# Side-chain substitutions in a minibinder against a Photobacterium DUF968 protein

The starting design is a 64-residue minibinder that lays three helices and a short tail against its target, a DUF968 domain-containing protein from Photobacterium.

Target sequence: MSLIRLSRIRTDIMHKININPHAMRRVEHPIKPPKKYFNCNSKVVLQHADDVFGRALGTWPWLYICTRCNCRVGTHPGTDIPMGTLADHETRKARQISKSLFIDWAKRNNYSQTRRYELLSSMLDIKITKCHFAMFDLDTCKSVIQLLTRH

Starting design: YSEEELERRRKLAEKQAELEKELEEDYGLTESIAKRLAKKYEKDVFEYNGGDLDEDVFDFDFGF

Predicted complex (target, then binder):
């Protein structure tokens, strides 16, 4: 640890996002970046998780975060395009739980990537283009969990 | 496991029990299903964070 730090010029530079043009083109239905979060009527900013929390894990820890309430959503890797809508802690947790269950359910049933989303969108009665876990509100996440654990 | 790792594992079990109760009470799940989901979720958080139980770090890297 210390040897690595001694071998480098120390800087106080905030992270800068490095957009990948190919990644930008791969996003099929890009969501416009939010400017304010309507629940708390406060500014939303794009930030690197390390700059906000002092720690970041993963390869693309860029997120839109409300400056007052810390509601947030991640971005598509290599882009500044939000994956979905800002959410509070409870909703983000529910999104992750419901997605984890969905992946396990799809694996148990040998559903392809396309087929699993076709089935989920049909069960939720929504368009497949709206069937993204980062867009689900808490009630939708609960519905996914109920639908996939009924058996 | 070291004493530090054993303490983290004990805290992980506490978080699993708390989430299990939440899934039963707030999501209306059976005890069996709630236990399985809580165990998986909290284990994933624990492993993703390298044993750190701070959920705020966890939320932005799961590719939603």
């Amino acid at each position: 640890m210390s040897l690595i730090r001694l071998s480098r010029i120390r800087t106080d530079i905030m992270h800068k996002i490095n957009i990948n043009p190919h990644a930008m083109r791969r996003v099929e239905h890009p969501i416009k970046p939010p400017k304010k979060y309507f629940n708390c009527n406060s500014k939303v900013v794009l930030q690197h998780a390390d700059d906000v929390f002092g720690r970041a894990l993963g390869t693309w820890p860029w997120l839109y975060i409300c400056t007052r309430c810390n509601c947030r959503v991640g971005t598509h890797p290599g882009t500044d395009i939000p994956m979905g809508t800002l959410a509070d802690h409870e909703t983000r947790k529910a999104r992750q739980i419901s997605k984890s269950l969905f992946i396990d359910w799809a694996k148990r049933n040998n559903y392809s990537q396309t087929r699993r989303y076709e089935l989920l969108s049909s069960m939720l009665d929504i368009k497949i283009t709206k069937c993204h876990f980062a867009m689900f509100d808490l009630d939708t996440c609960k519905s996914v969990i109920q639908l996939l654990t009924r058996h | 496991y070291s004493e530090e790792e054993l303490e983290r594992r004990r805290k992980l079990a506490e978080k699993q029990a708390e989430l299990e109760k939440e899934l039963e009470e707030d999501y209306g799940l059976t005890e069996s299903i709630a236990k399985r989901l809580a165990k998986k979720y909290e284990k994933d958080v624990f492993e993703y964070n390298g044993g750190d139980l701070d959920e705020d770090v966890f939320d932005f890297d799961f590719g939603f």

The binder's first two helices set L19, Y27, L37 and Y41 against helical target surfaces at K93–D104 and K142–T149. Its acidic third helix faces target R72 and R92 and places F60 on target A49, F53 and L63, while the tail ends with F64 beside target F133. All structures and binding outcomes described here are computed, not measured. Each mutant is built on, and compared with, the best design so far, called the template.

## E42D, D44N and F60L

Binder E42 and D44 only graze target K93 and S100, whereas F60 rests on target A49, F53 and L63. For these substitutions, the predicted binding verdict is unfavorable. The mutant cannot be placed reliably, but leucine may fill the hydrophobic patch less well than a phenyl ring.

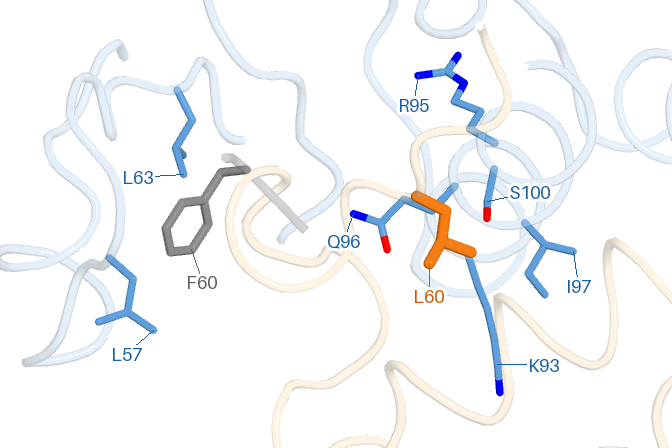
F60L overlaid on the template's pose, with the old side chain gray, the new one orange, and target residues including L57, L63 and Q96 blue. In every panel, a dashed line is a polar contact in that particular model; the description keeps to bonds found in a majority of the models.

## R36Y, F58Y and D59N

Binder R36 lies near the like-charged target R108, F58 leans on target Q96, and D59 forms salt bridges with target R72 and R92. When these substitutions are applied, contact with the target should strengthen greatly, and the mutant becomes the template.

Y36 brushes target D104, Y58 adds a hydrogen bond to target Q96, and N59 settles against that same glutamine. Binder N49 gains a hydrogen bond to target R55, and the G63 backbone switches from target K99 to G74, although binder D52 and E55 lose salt bridges. Relief of charge repulsion and better polar pairing plausibly both contribute.

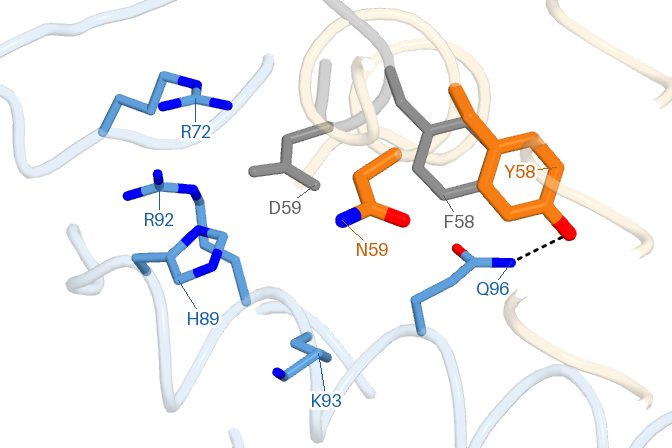
D59N and F58Y beside target R72, R92 and Q96.

## L19E, L37V and D44Y

Binder L19 lies against target K93 and I97, L37 skims target L101, I145 and T149, and D44 grazes target S100. With these changes in the template, predicted binding is sharply weakened. No dependable pose emerges; a carboxylate beside the nonpolar target I97 is one possible cost.

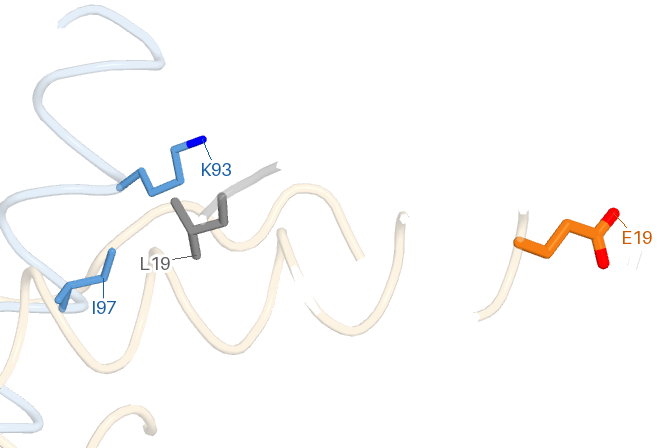
L19E overlaid on the template's pose, with target K93 and I97.

## N59T, F60E and D61N

In helix 3, N59 meets target Q96, F60 covers target A49, F53, P61 and L63, and D61 just reaches target G58. The computed verdict on this trio is strongly unfavorable. T59 has no lasting partner, N61 only brushes target Q96, and E60 turns to a salt bridge with target R92 and a backbone bond to Q96. These polar contacts probably cannot repay the loss of the ring from the hydrophobic patch.

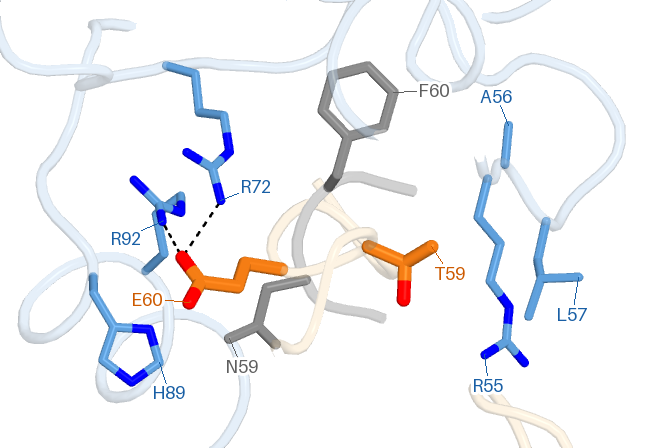
F60E and N59T near target R55, L57 and R92, with the template overlaid on the new pose.

## Y27V, Y41Q and D61V

Binder Y27 rests on target K142 and I145, with a backbone bond to Q146. Y41 spans target K93, Q96 and I97, and D61 grazes target G58. Once these three are replaced, binding should weaken severely. The resulting arrangement is uncertain, but removing both tyrosines likely strips much of the packing from the target's helices.

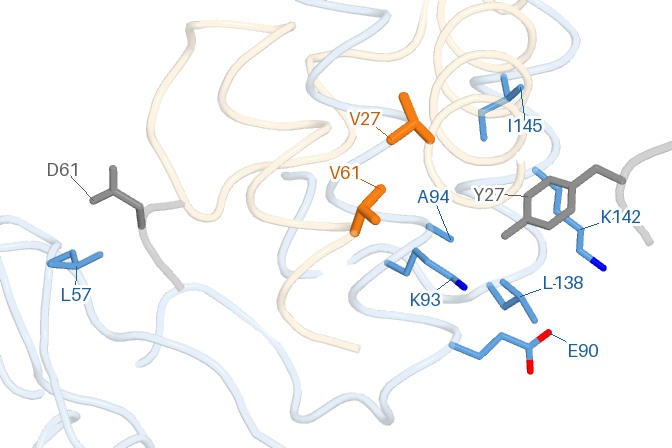
Y27V and D61V overlaid on the template's pose, with target L57, K142 and I145.

## L19Q, K40M and Y58W

Binder L19 contacts target K93 and I97, K40 bonds to target S100 and D104, and Y58 hydrogen-bonds to target Q96. Introducing these substitutions leaves modelled binding much weaker. There is no trustworthy pose to inspect, though methionine cannot keep the lysine's salt bridge and tryptophan lacks the tyrosine's hydroxyl, either of which could matter.

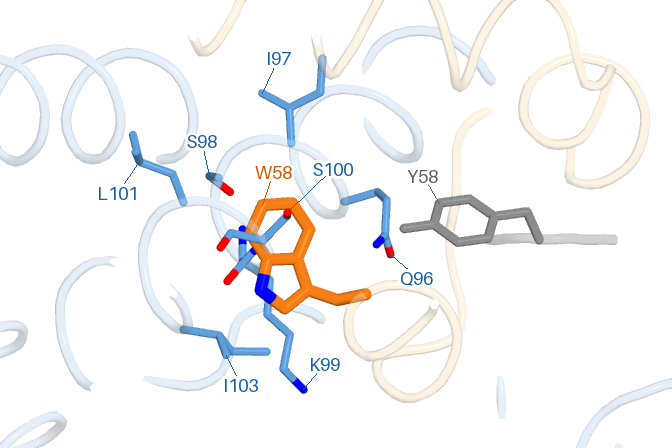
Y58W overlaid on the template's pose, with target Q96, K99 and S100.

## I33H, N49Y and E55Q

Binder I33 sits against target T149, while N49 and E55 hydrogen-bond to target R55 and H89, respectively. Here the prediction is decidedly unfavorable. The new contacts are unresolved, so disruption of those hydrogen bonds is only a tentative explanation.

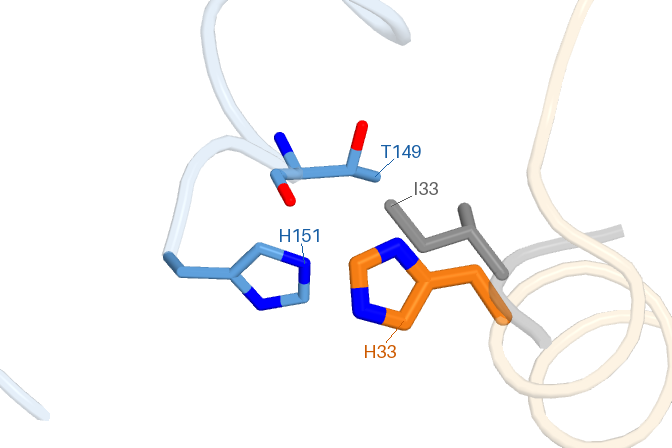
I33H beside target T149 and H151.

## G28A, Y41N and F60Y

Binder G28, in a loop, has no stable partner; Y41 covers target K93, Q96 and I97, and F60 occupies the patch around target F53. With all three substituted, the association should weaken greatly. The binder's position is left in doubt. Asparagine offers far less surface than tyrosine, and a hydroxyl at position 60 may suit the nonpolar patch poorly.

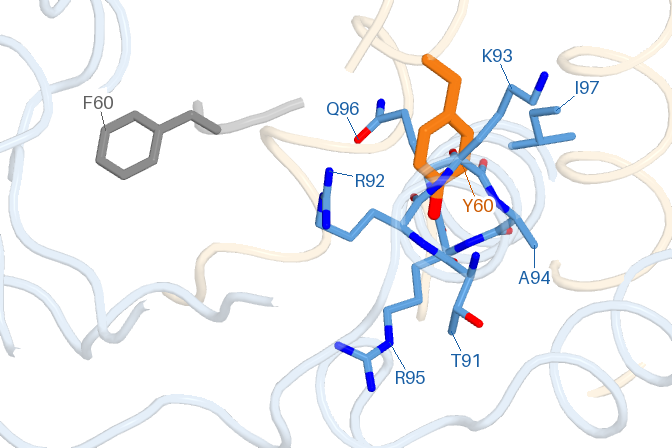
F60Y overlaid on the template's pose, with target R92, R95 and Q96.

## G28N, Y58S and F64Y

Binder G28 makes no steady contact, Y58 bonds to target Q96, and F64 nestles among target R95, Q96, K99, F133 and A134. When these changes enter the template, predicted binding falls steeply.

The binder adopts a different pose. N28 remains free, S58 grazes target P77, and Y64 takes the patch formerly held by F60, hydrogen-bonding to the backbone of target L57. This suggests that the original rings at 58 and 64 help set the binder's register.

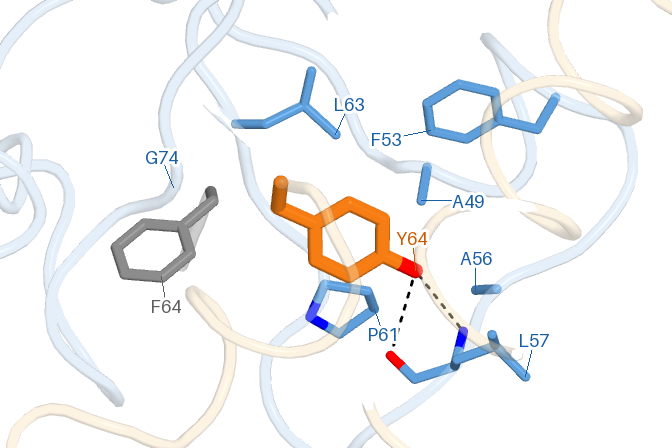
F64Y among target A49, F53, L57, P61 and L63.

## I33M, Y48H and E55D

Binder I33 touches target T149, Y48 skims target L57, and E55 hydrogen-bonds to target H89. The modelled verdict on these replacements is highly unfavorable. M33 and H48 keep similar contacts, but D55 disengages, the pose shifts, and binder N59 and F62 leave target Q96. Aspartate may be too short to reach the histidine, despite retaining the charge.

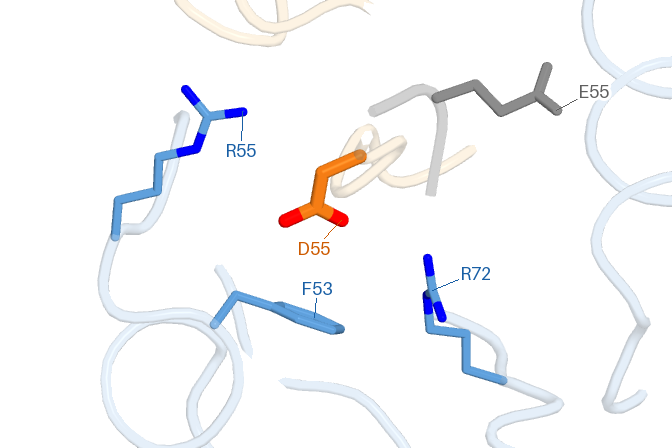
E55D with target F53, R55 and R72, the template overlaid on the new pose.

## D26E, Y27F and D56Q

Binder D26 and Y27 make backbone hydrogen bonds to target K142 and Q146, and D56 lies on target F53 while pairing with R72 and R92. After these substitutions, the interaction is expected to weaken greatly. In a shifted pose, E26 approaches the like-charged target E90, F27 rests on target A94, K142 and I145, and Q56 loses contact. Repulsion and lost salt bridges probably outweigh a new bridge from binder D61 to target R92.

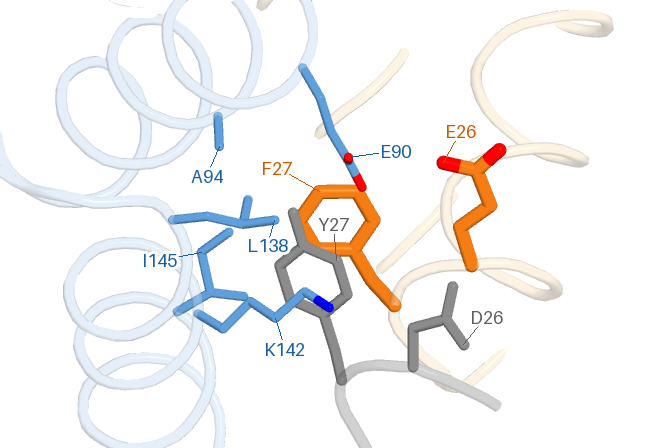
Y27F and D26E near target E90, A94, K142 and I145.

## N59D, G63D and F64L

Binder N59 meets target Q96, G63 pairs backbone to backbone with target G74, and F64 fills the site around target F133. Introduced together, these substitutions greatly reduce predicted binding. D59 regains a salt bridge to target R92, but D63 and L64 make only glancing contacts near target K99. Although binder F62 now reaches target K99 and A134, it apparently cannot replace the tail's original hold.

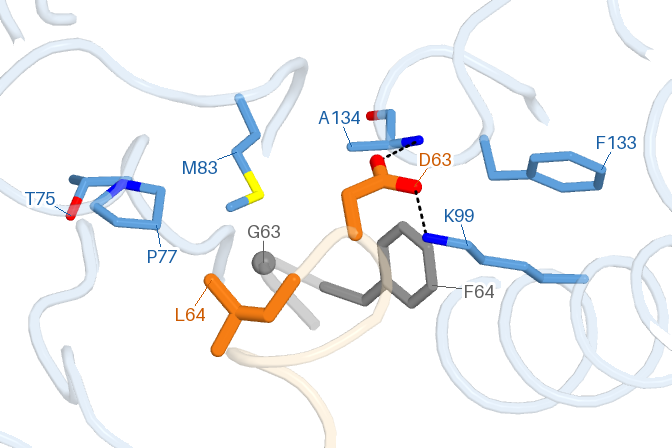
F64L and G63D near target M83, K99 and F133, with the template overlaid on the new pose.

## K40P, V57A and F64T

Binder K40 bonds to target S100 and D104, V57 leans on target R55 and L57, and F64 sits by target F133 and A134. The computed verdict is heavily against this combination. No clear placement results. Proline within helix 2 may distort it, and threonine probably cannot fill the space left by the terminal ring.

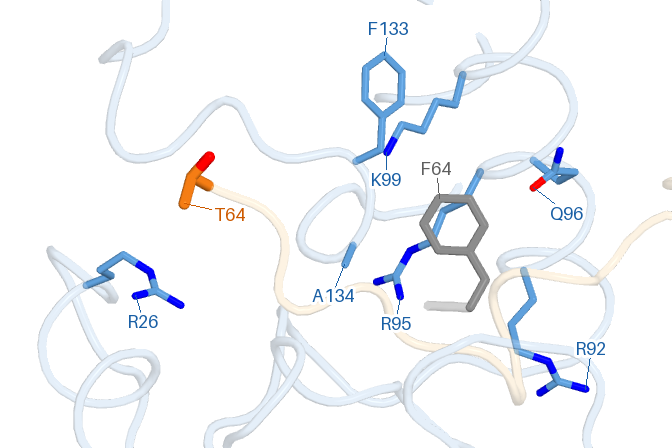
F64T overlaid on the template's pose, with target R95, K99, F133 and A134.

## L29F, Y48F and E55K

Binder L29 contacts target I145, Y48 brushes target L57, and E55 bonds to target H89. With these changes applied, binding should be far weaker. F29 extends to target Q146 and F48 sits more fully on target L57, but K55 merely grazes target F53, and binder D26 and Y27 lose their backbone bonds. The added packing seems insufficient to offset those losses and a positive charge near an arginine-rich surface.

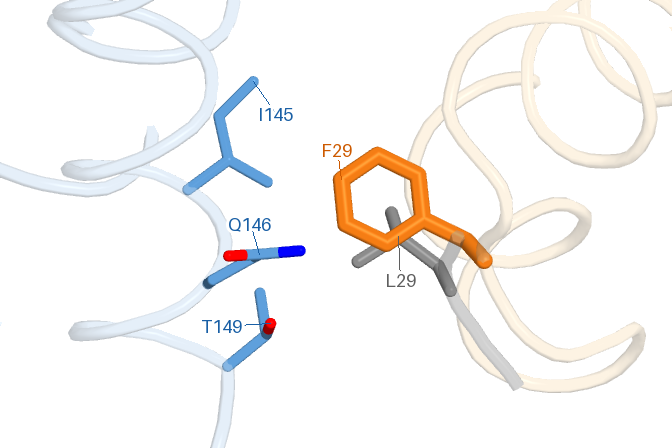
L29F beside target I145, Q146 and T149.

## Y27V, L29S and D56L

Binder Y27 and L29 share target I145, and D56 pairs with target R72 and R92. Placing these substitutions in the template greatly weakens computed binding. The complex is too uncertain for contacts to be assigned, but smaller side chains at one site and a missing charge at the other could loosen both.

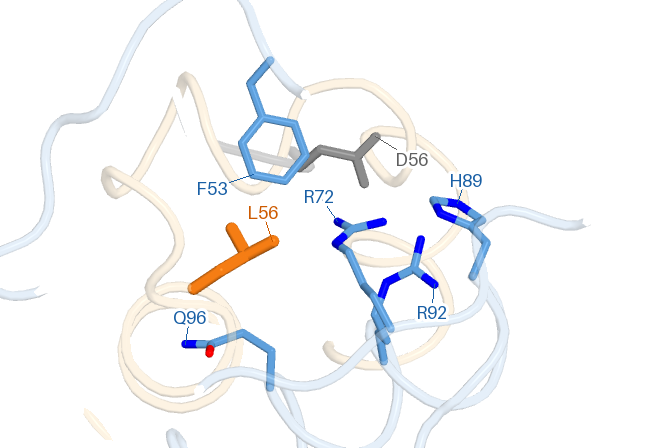
D56L overlaid on the template's pose, with target F53, R72 and R92.

## E31P, E42W and V57A

Binder E31 and E42, in helix 2, have no persistent target partners, while V57 touches target R55 and L57. For this set, the predicted verdict is strongly favorable, and the mutant becomes the template.

P31 and W42 likewise make no steady contact, and A57 retains target L57. Target R55 gains a salt bridge from binder D54 and loses its hydrogen bond with binder N49. These contacts do not readily explain so large a gain. Proline near the start of helix 2 might stabilize the binder's shape, but no substitution is tested alone.

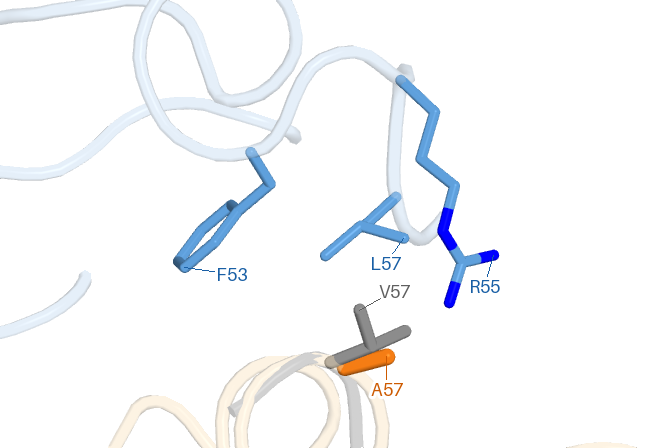
V57A beside target F53, R55 and L57.

## E55Q, A57V and N59E

Binder E55 hydrogen-bonds to target H89, A57 touches target L57, and N59 lies against target Q96. When all three change, the interaction should weaken sharply. V57 keeps target L57, but Q55 only skims target F53 and R55, E59 disengages, and binder D54 loses its salt bridge. The lost polar contacts offer a likely reason, so the return of valine cannot be singled out.

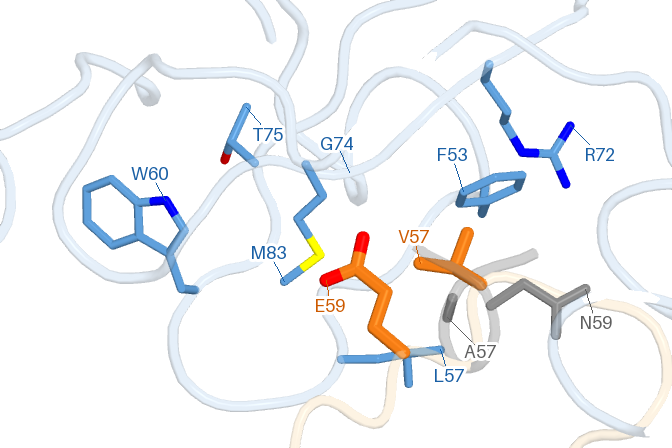
N59E and A57V near target F53, L57 and R72, with the template overlaid on the new pose.

## E22F, I33D and D56N

Binder E22 pairs with target K93 close to the like-charged E90, I33 rests on target T149, and D56 bridges target R72 and R92. With these substitutions introduced, predicted binding is weakened. F22 grazes target E90, D33 stays on target T149, and N56 makes only a hydrogen bond to target R72. New salt bridges from binder D26 and E55 apparently fail to make up for those removed.

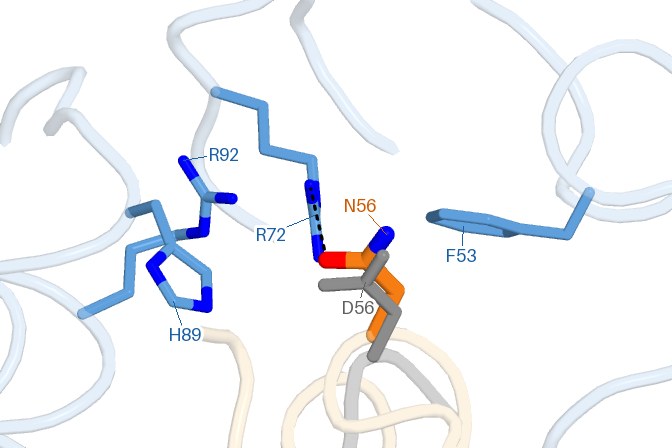
D56N among target F53, R72, H89 and R92.

## The design carrying E31P, R36Y, E42W, V57A, F58Y and D59N

The best design combines the two retained sets of substitutions. It is predicted to bind far better than the starting design, and its interface is modelled with confidence.

Final design: YSEEELERRRKLAEKQAELEKELEEDYGLTPSIAKYLAKKYWKDVFEYNGGDLDEDAYNFDFGF

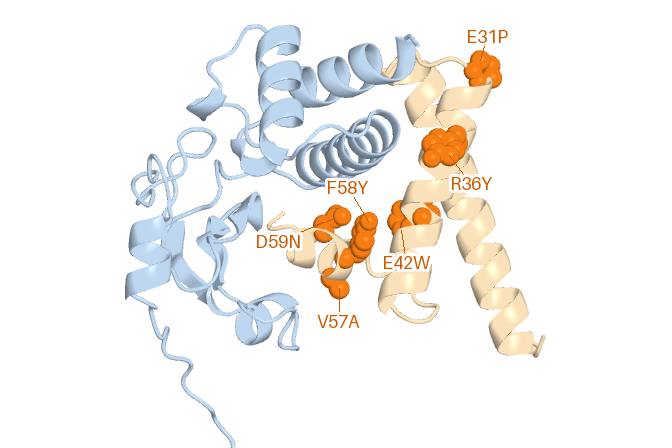
The whole final complex, with the target pale blue, the binder pale orange, and side chains that differ from the start as orange spheres.

Because substitutions always come in groups, preferences at single positions remain inferences. The predictions favor phenylalanine at binder position 60, on target A49, F53, L57, P61 and L63, and at position 64, beside target R95, K99, F133 and A134. Between them, glycine at 63 suits backbone pairing with target G74. Along the target's helices, the favored side chains are nonpolar or aromatic, as in binder L19, Y27, L29, I33 and Y41, with Y58 and a neutral N59 against target Q96.

The predictions also favor precisely placed charge: glutamate at binder position 55 for target H89, aspartate at 56 for target R72 and R92, aspartate at 54 for target R55, and lysine at 40 for target D104. Alanine suffices at binder position 57, at least alongside P31 and W42. They disfavor shrinking the aromatic anchors, making the hydrophobic contacts polar, neutralizing or reversing the acids at 55 and 56, and bringing further like charges together across the interface.